Designing an antibody against an anti-sigma factor antagonist

The target is an anti-sigma factor antagonist from Mycobacteriales, or possibly one domain of it. The site is a mostly helical surface, where a hydrophobic patch adjoins acidic side chains and a stretch of loop.

Target sequence: MSVAENSTDSFRVDTELQNGAAILTVVGELDLATAPILQDAVDAVRGEATEALVVDLTGVEFLASAGMTVLVQSHQSVPDGVVFSVVATGAATARPLQLVGLDETFPIHASRQDALAATGDARRSDFA

Starting antibody Fv: VH: QVQLVQSGAEVKKPGSSVKVSCKASGGTSSISKDSWVRQAPGQGLEYLGEVDHFFASTNYNKKFKGRVTITADKSTSTAYMELSSLRSEDTAVYYCARRVYGISELVTNMDYWGQGTMVTVSS VL: DVVMTQSPLSLPVTLGQPASISCRSSQSLLSSLGNTFLNWFQQRPGQSPRRLIYKVSNRDSGVPDRFSGSGSGTDFTLKISRVEAEDVGVYYCMQKLYSRQTFGQGTKLEIK

Predicted structure:
Amino acid sequence: MSVAENSTDSFRVDTELQNGAAILTVVGELDLATAPILQDAVDAVRGEATEALVVDLTGVEFLASAGMTVLVQSHQSVPDGVVFSVVATGAATARPLQLVGLDETFPIHASRQDALAATGDARRSDFA
Amino acid sequence: QVQLVQSGAEVKKPGSSVKVSCKASGGTSSISKDSWVRQAPGQGLEYLGEVDHFFASTNYNKKFKGRVTITADKSTSTAYMELSSLRSEDTAVYYCARRVYGISELVTNMDYWGQGTMVTVSS
Amino acid sequence: DVVMTQSPLSLPVTLGQPASISCRSSQSLLSSLGNTFLNWFQQRPGQSPRRLIYKVSNRDSGVPDRFSGSGSGTDFTLKISRVEAEDVGVYYCMQKLYSRQTFGQGTKLEIK
């Protein structure tokens, strides 16, 4: 398993690869200024995410529309057979995503463990 | 109050394409999606796809596999649905529907429908 | 695909009496955040569809109190407490979990 980072002083994206899953852990404020950093991390890992791409927002203190746009674009960009999901809880992340209806668009899990467990089920179901 | 007005009825030959427009009027500053649904004579409702105006993303029913293209023109508040390689089973009334999201707790989840556009495919 | 199955397909009702329509999905409609993306639509004769209820039980603005929705998981119900003449039409359930929307076959409500 390897770890790669994209960062500024107060914002970073940590990348993990395991068993065909790419997990991007986002820390800090995800807004117009930092959204390109997340986009770069997604682009860098997309070819290695053969089973899943998981964006973990549990370390995100603020989520602006520019960050949500990266999530939508990442969801659209995964190849058939790759499951896209988001990890988010609470008022800074999960609530804004629900208000704009993105919880209808892609799975949003309360934990990384839930997201990874659901990958196998999603790849075999009508919802992939 | 939003009103959706669709383009008029069309008669098409098999193998051709049809493009149906759906123009929104009435002011809202809101995030929205336009969905397209059809209804063959005497039959139920069938989803074709949608466009999300805020995120500029689309989603399509795989049953139509590349035959449906949904687009939008922000400057005219108009959405378009194009169905290609028409067959007789594509004869239906085509509806556009707009769902408006709440950007604040004071804005309710709203759902608006166009009047429908009859598309008849016959030789 | 998620198959939505309605029952009954035809529902004759006496004015002023209650009506109940069932909808069953082939898979759970419960999302990972606990929402259930099941909607109900009404189509009066000669008119466009109109959403009545979203997320199982939430009435759209302007929908009369006599309409209510309930259910969970795979089994859902639309109830009309007192049928009025303007309620004649076809009623559809629809799921929209994770971008793919499918409708039930429809239930035609008519006055006997």

Every structure and outcome here is a prediction, and none rests on a binding measurement. Antibody residues carry the prefix HC (heavy chain) or LC (light chain), and unprefixed residues belong to the target. Numbering runs sequentially along each chain.

At the start, HC Phe55 lies against the patch formed by Met68, Thr69, Val72, Val100 and Leu102. HC Arg99 and LC Lys96 form salt bridges with Glu104, and the light chain also covers Asp103 and the loop from Phe106 to His109.

1. The first variant is LC S99K, in CDR-L3, where the serine hydrogen bonds to the backbones of Glu104 and Thr105. The modelled interaction stays about the same, so the starting design stands. The lysine gives up those bonds and rests against His75, while HC Ser57 loses touch with Gln76. The new contact may offset the losses.

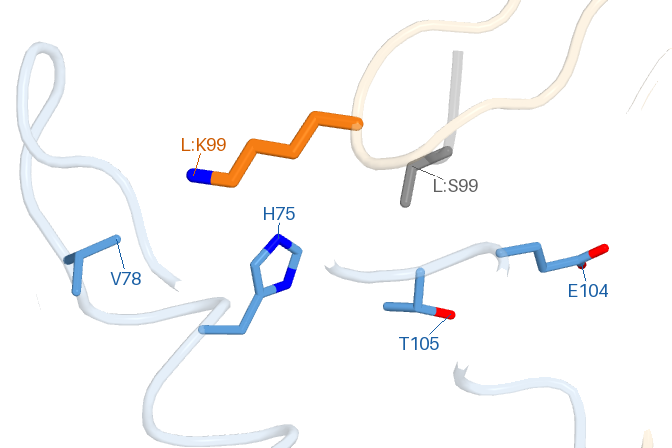
LC S99K with target His75, Val78, Glu104 and Thr105, showing the old side chain in gray, the new one in orange and the target's residues in blue. These views use one predicted model apiece and draw its polar contacts as dashes; only those that persist from model to model count as bonds in the text.

2. This variant combines HC F55L in CDR-H2 with HC R99K in CDR-H3. The phenylalanine covers the hydrophobic patch, and the arginine pairs with Glu104. In silico the result is roughly a tie, and neither swap is kept. The leucine retains Met68 and Leu102, reaches Ser65 and bonds to Thr69 through its backbone, while the lysine finds no lasting partner. HC Phe54 picks up Val100, so neighbouring packing may compensate for the smaller side chain.

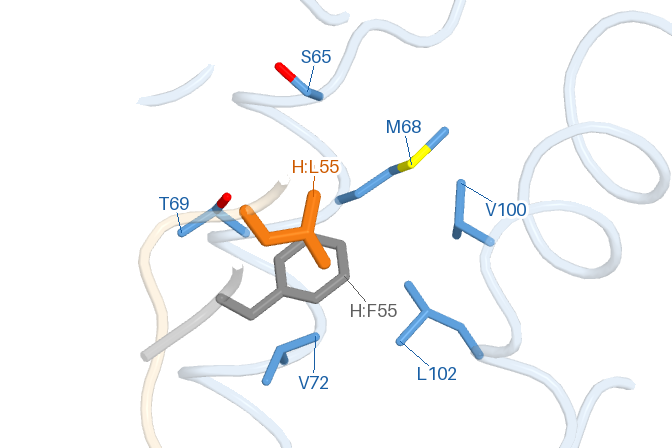
HC F55L with target Ser65, Met68, Thr69, Val72, Val100 and Leu102.

3. HC F54H changes a CDR-H2 ring that leans on Ser65. Predicted affinity is essentially unchanged, and the phenylalanine stays. The histidine hydrogen bonds to the same serine, which suggests that this small, polar residue is served about equally by packing or by a polar partner.

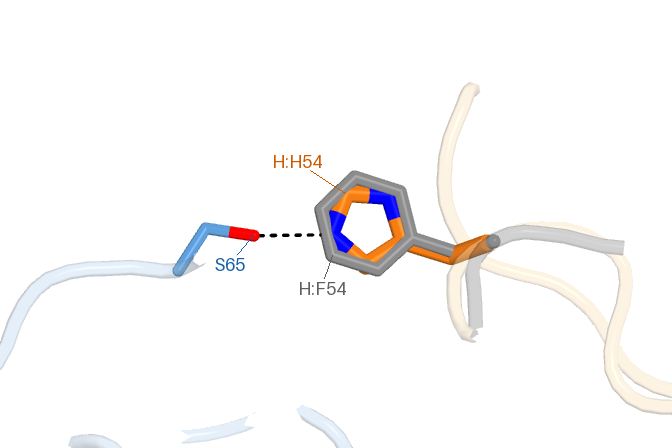
HC F54H with target Ser65.

4. In CDR-L1, LC L33G removes a side chain that sits against Gln98 and Ile108. The modelled interface is neither better nor worse overall, and the swap is set aside. The glycine only grazes Ile108, and LC Ser99 loses its bond to Thr105. The leucine's packing apparently contributes little.

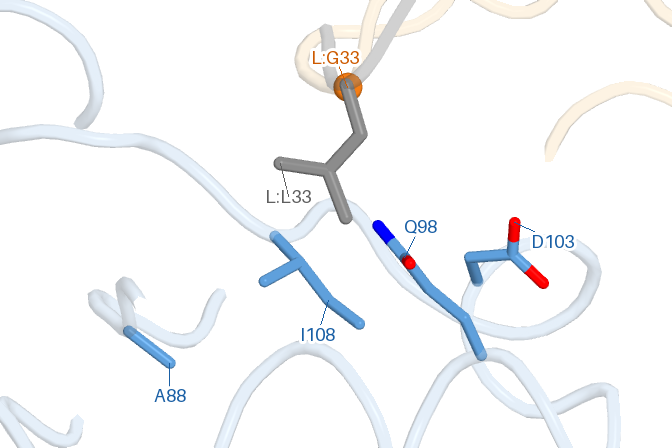
LC L33G with target Ala88, Gln98, Asp103 and Ile108.

5. HC K33R replaces a CDR-H1 lysine that just brushes Glu104 and Thr105. The variant outperforms the starting design in silico and becomes the best design so far. The arginine hydrogen bonds to the backbones of Val100 and Gly101 and lies against Gly101, while HC Gly102 gains a backbone-to-backbone bond with Leu99. Since the charge is unchanged, geometry is the likely explanation: arginine reaches farther, and its guanidinium group can donate hydrogen bonds to neighbouring carbonyls at the end of a helix.

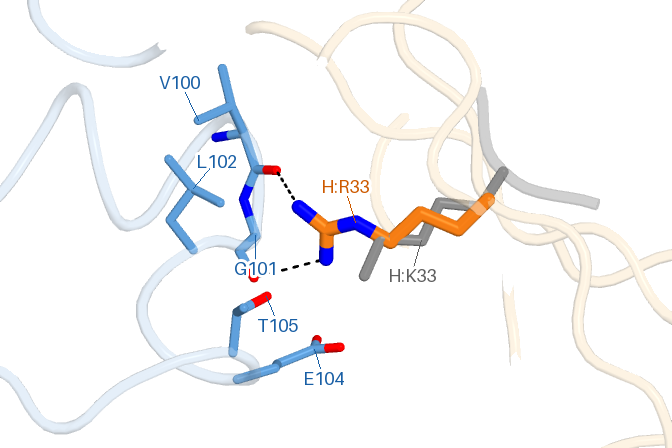
HC K33R with target Val100, Gly101, Leu102, Glu104 and Thr105.

6. Next, HC G102M in CDR-H3 comes with LC F37R in CDR-L1. The glycine makes the backbone bond to Leu99, and the phenylalanine lies across Asp103 and Glu104. The modelled interaction gets weaker, so both swaps are dropped. Although the arginine forms salt bridges with both acids, the methionine hardly reaches Leu99, and the backbone bonds from HC Gly102 to Leu99 and from LC Tyr98 to Glu104 disappear. The new charge pairs may not repay those losses, but the two swaps cannot be judged separately.

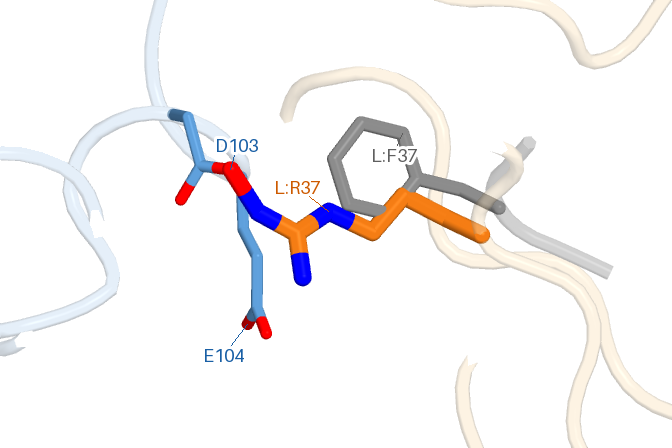
LC F37R with target Asp103 and Glu104.

7. HC L106S alters a CDR-H3 leucine that has no persistent contact with the target. The variant is about level in silico with the best design so far and is not adopted. The serine finds no partner either, which fits the outcome. The bond between HC Gly102 and Leu99 is lost, suggesting that it is dispensable on its own.

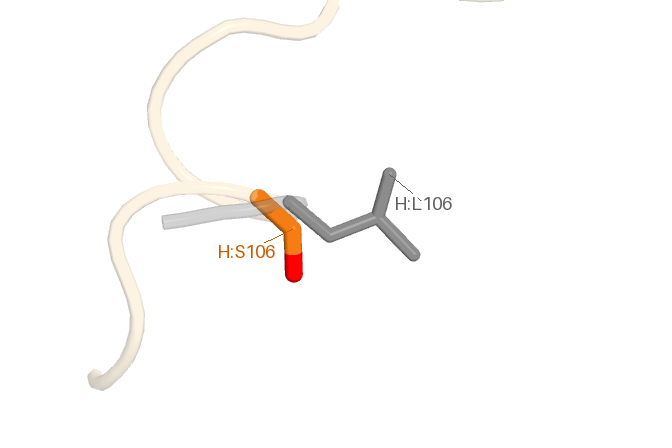
HC L106S, with no target residue near enough to be drawn.

8. Also in CDR-H3, HC T108H replaces a threonine that skims Leu99. Little change in affinity is expected, and the threonine remains. The histidine makes no stable contact, HC Gly102 loses its bond to Leu99, and LC Lys96 stops packing against Glu104. These contacts seem to carry little weight here.

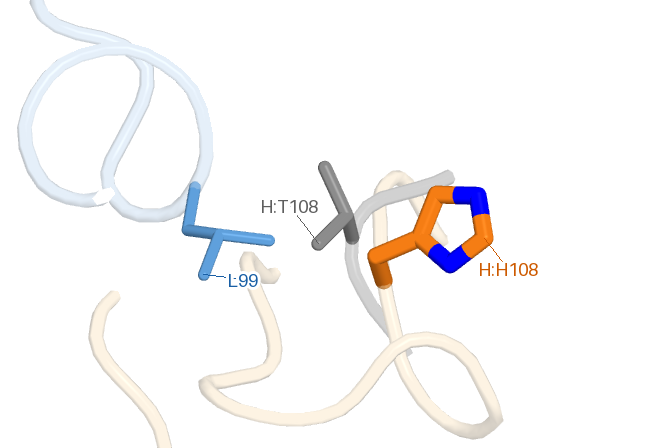
HC T108H with target Leu99.

9. HC R99L swaps the CDR-H3 arginine that pairs with Glu104 in the starting design but has no consistent target contact in the best design so far. The modelled interface deteriorates, and the arginine stays. The leucine does not engage the target either, but other contacts shift. Hydrogen bonds appear to Gln73, Gln76 and Asp103, while HC Ile31 leaves Val100 and HC Arg33 loses its bonds to Val100 and Gly101. HC Arg99 may support the pose indirectly, a role that the lysine in variant 2 could perhaps fill because it keeps the charge.

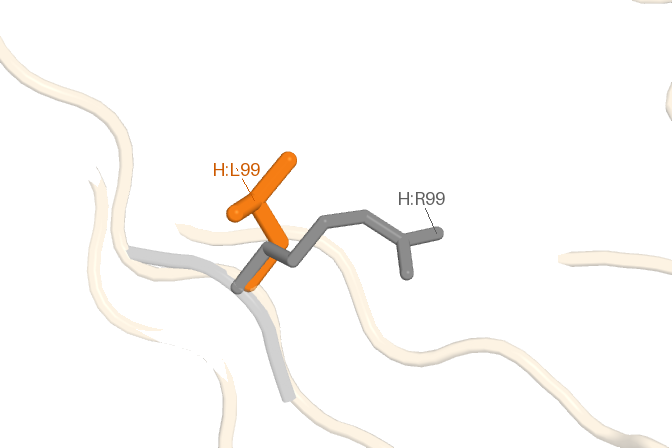
HC R99L, with the old binder overlaid on the new pose and no target residue near enough to be drawn.

10. This variant pairs HC S57H in CDR-H2 with HC Y101A in CDR-H3. The serine touches Gln76, while the tyrosine covers Val100, Gly101 and Glu104 and hydrogen bonds to that glutamate. Together the swaps are expected to reduce affinity sharply, and both are discarded. The histidine reaches Val72 as well as Gln76, but the alanine holds none of the tyrosine's contacts. HC Arg33 also loses part of its grip, and HC Gly102 its bond to Leu99. Removing the ring is a plausible cause, although the histidine could share the blame.

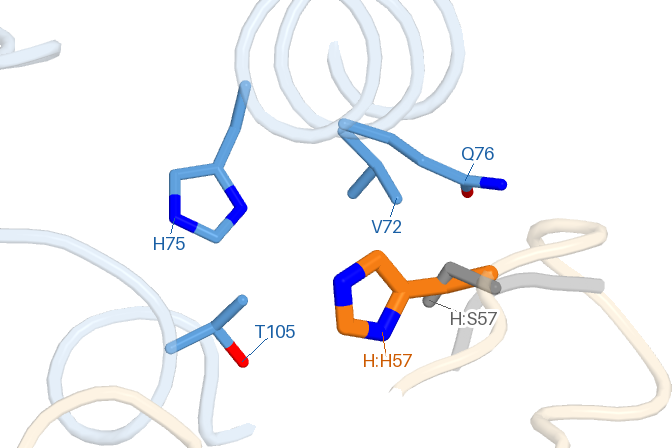
HC S57H with target Val72, His75, Gln76 and Thr105.

11. HC R33S and HC F54N change the arginine bonded to Val100 and Gly101 and the phenylalanine beside Ser65. The variant underperforms in silico by a wide margin and is not kept. Neither new residue holds on to the target, and HC Ile31 and HC Tyr101 both come away from Val100. Salt bridges from HC Lys62 to Asp80 and from HC Glu105 to Arg95 do not make up the difference. The loss of contacts around Val100 and Gly101 probably matters, though neither swap is tested alone.

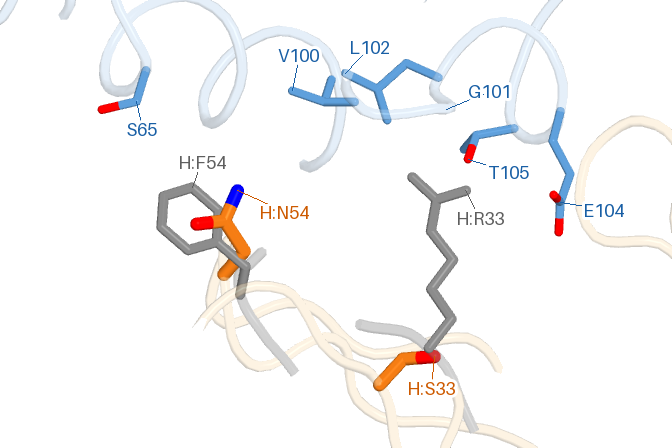
HC R33S and HC F54N with target Ser65, Val100, Gly101, Leu102, Glu104 and Thr105.

12. HC S57F and HC Y101F revisit the serine beside Gln76 and the tyrosine over Val100, Gly101 and Glu104. The modelled interface improves, and both swaps join HC K33R in the best design so far. HC Phe57 spans Val72, Gln76 and Thr105, while HC Phe101 keeps Val100 and Gly101 but releases Glu104. HC Thr108 settles against Leu99, and the backbone bonds from HC Thr58 to Gln76 and from HC Gly102 to Leu99 are lost. Broader nonpolar packing may explain the gain, and the tyrosine's hydroxyl looks expendable, but the credit belongs to the pair.

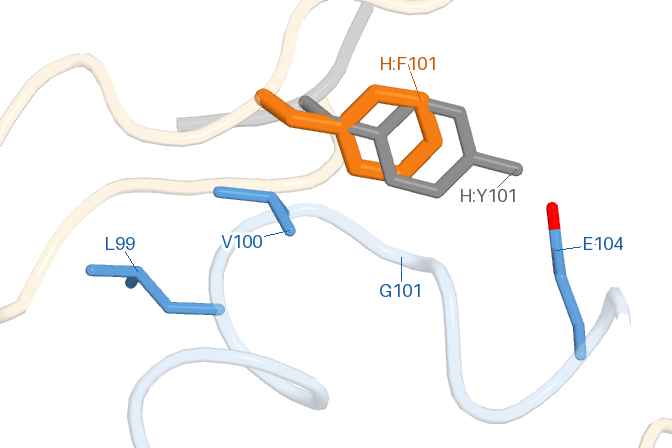
HC Y101F with target Leu99, Val100, Gly101 and Glu104.

13. HC I103T in CDR-H3 accompanies LC S32P in CDR-L1. The isoleucine has no regular target partner, whereas the serine bonds to the backbone of Ile108 and touches His109. The modelled interaction holds steady, and neither swap is carried forward. The threonine grazes Leu99, and the proline nestles against Ile108 and His109. Its packing may stand in for the lost hydrogen bond.

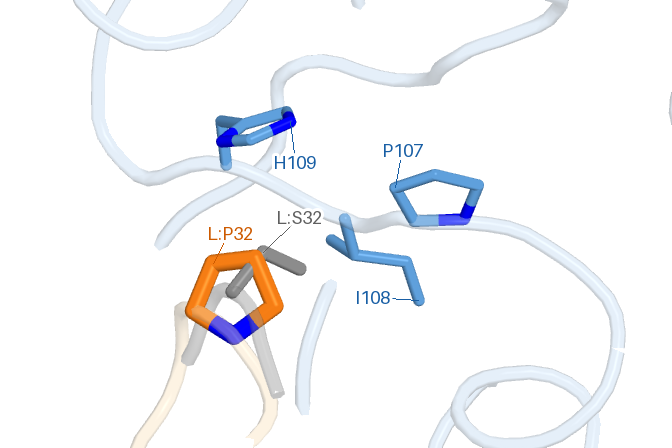
LC S32P with target Pro107, Ile108 and His109.

14. HC I31V shortens a CDR-H1 side chain that rests on Val100. Computed affinity is much the same, so the isoleucine stays. The valine still reaches Val100, probably because the two branched side chains are so alike. The backbone bonds from HC Thr58 and HC Gly102 return without an evident benefit.

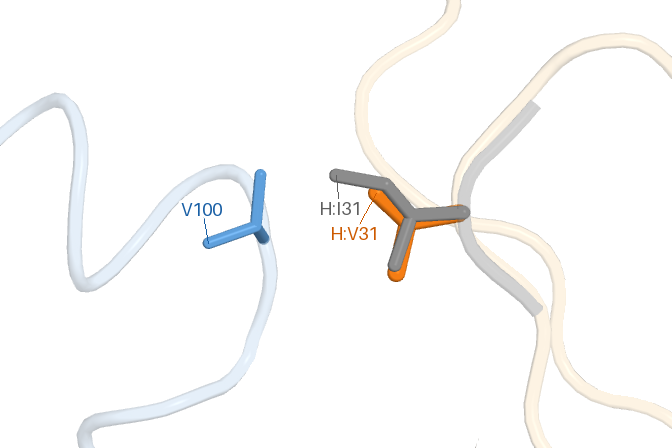
HC I31V with target Val100.

The best design overall is variant 12, carrying HC K33R, HC S57F and HC Y101F. It far outperforms the starting design in silico, and its interface is predicted with confidence.

Final sequence: VH: QVQLVQSGAEVKKPGSSVKVSCKASGGTSSISRDSWVRQAPGQGLEYLGEVDHFFAFTNYNKKFKGRVTITADKSTSTAYMELSSLRSEDTAVYYCARRVFGISELVTNMDYWGQGTMVTVSS VL: DVVMTQSPLSLPVTLGQPASISCRSSQSLLSSLGNTFLNWFQQRPGQSPRRLIYKVSNRDSGVPDRFSGSGSGTDFTLKISRVEAEDVGVYYCMQKLYSRQTFGQGTKLEIK

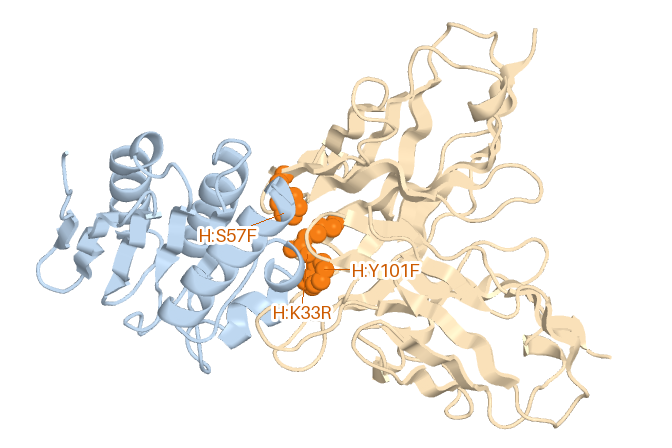
The whole final complex, with the target in pale blue, the binder in pale orange and the side chains that differ from the start as orange spheres.

So what does this target want from a binder? The predictions favor close coverage of Val100 and Gly101, with an arginine at HC position 33 to bond to their backbones, an aromatic ring at HC position 101, and isoleucine or valine at HC position 31. On the adjoining patch around Val72, they favor large nonpolar side chains such as HC Phe55 and HC Phe57, though the latter is tested only alongside HC Phe101. At the acidic Asp103 and Glu104, the preferred design combines salt bridges from HC Arg33, HC Arg99 and LC Lys55 with packing from LC Phe37 and hydrogen bonds from LC Asn35 and the backbone of LC Tyr98.

The predictions are tolerant of the swaps tried at HC positions 103, 106 and 108 and LC positions 32 and 33. They argue against leucine at HC position 99, against HC G102M combined with LC F37R despite the extra salt bridges, and most strongly against combinations that leave a small side chain at HC position 33 or 101.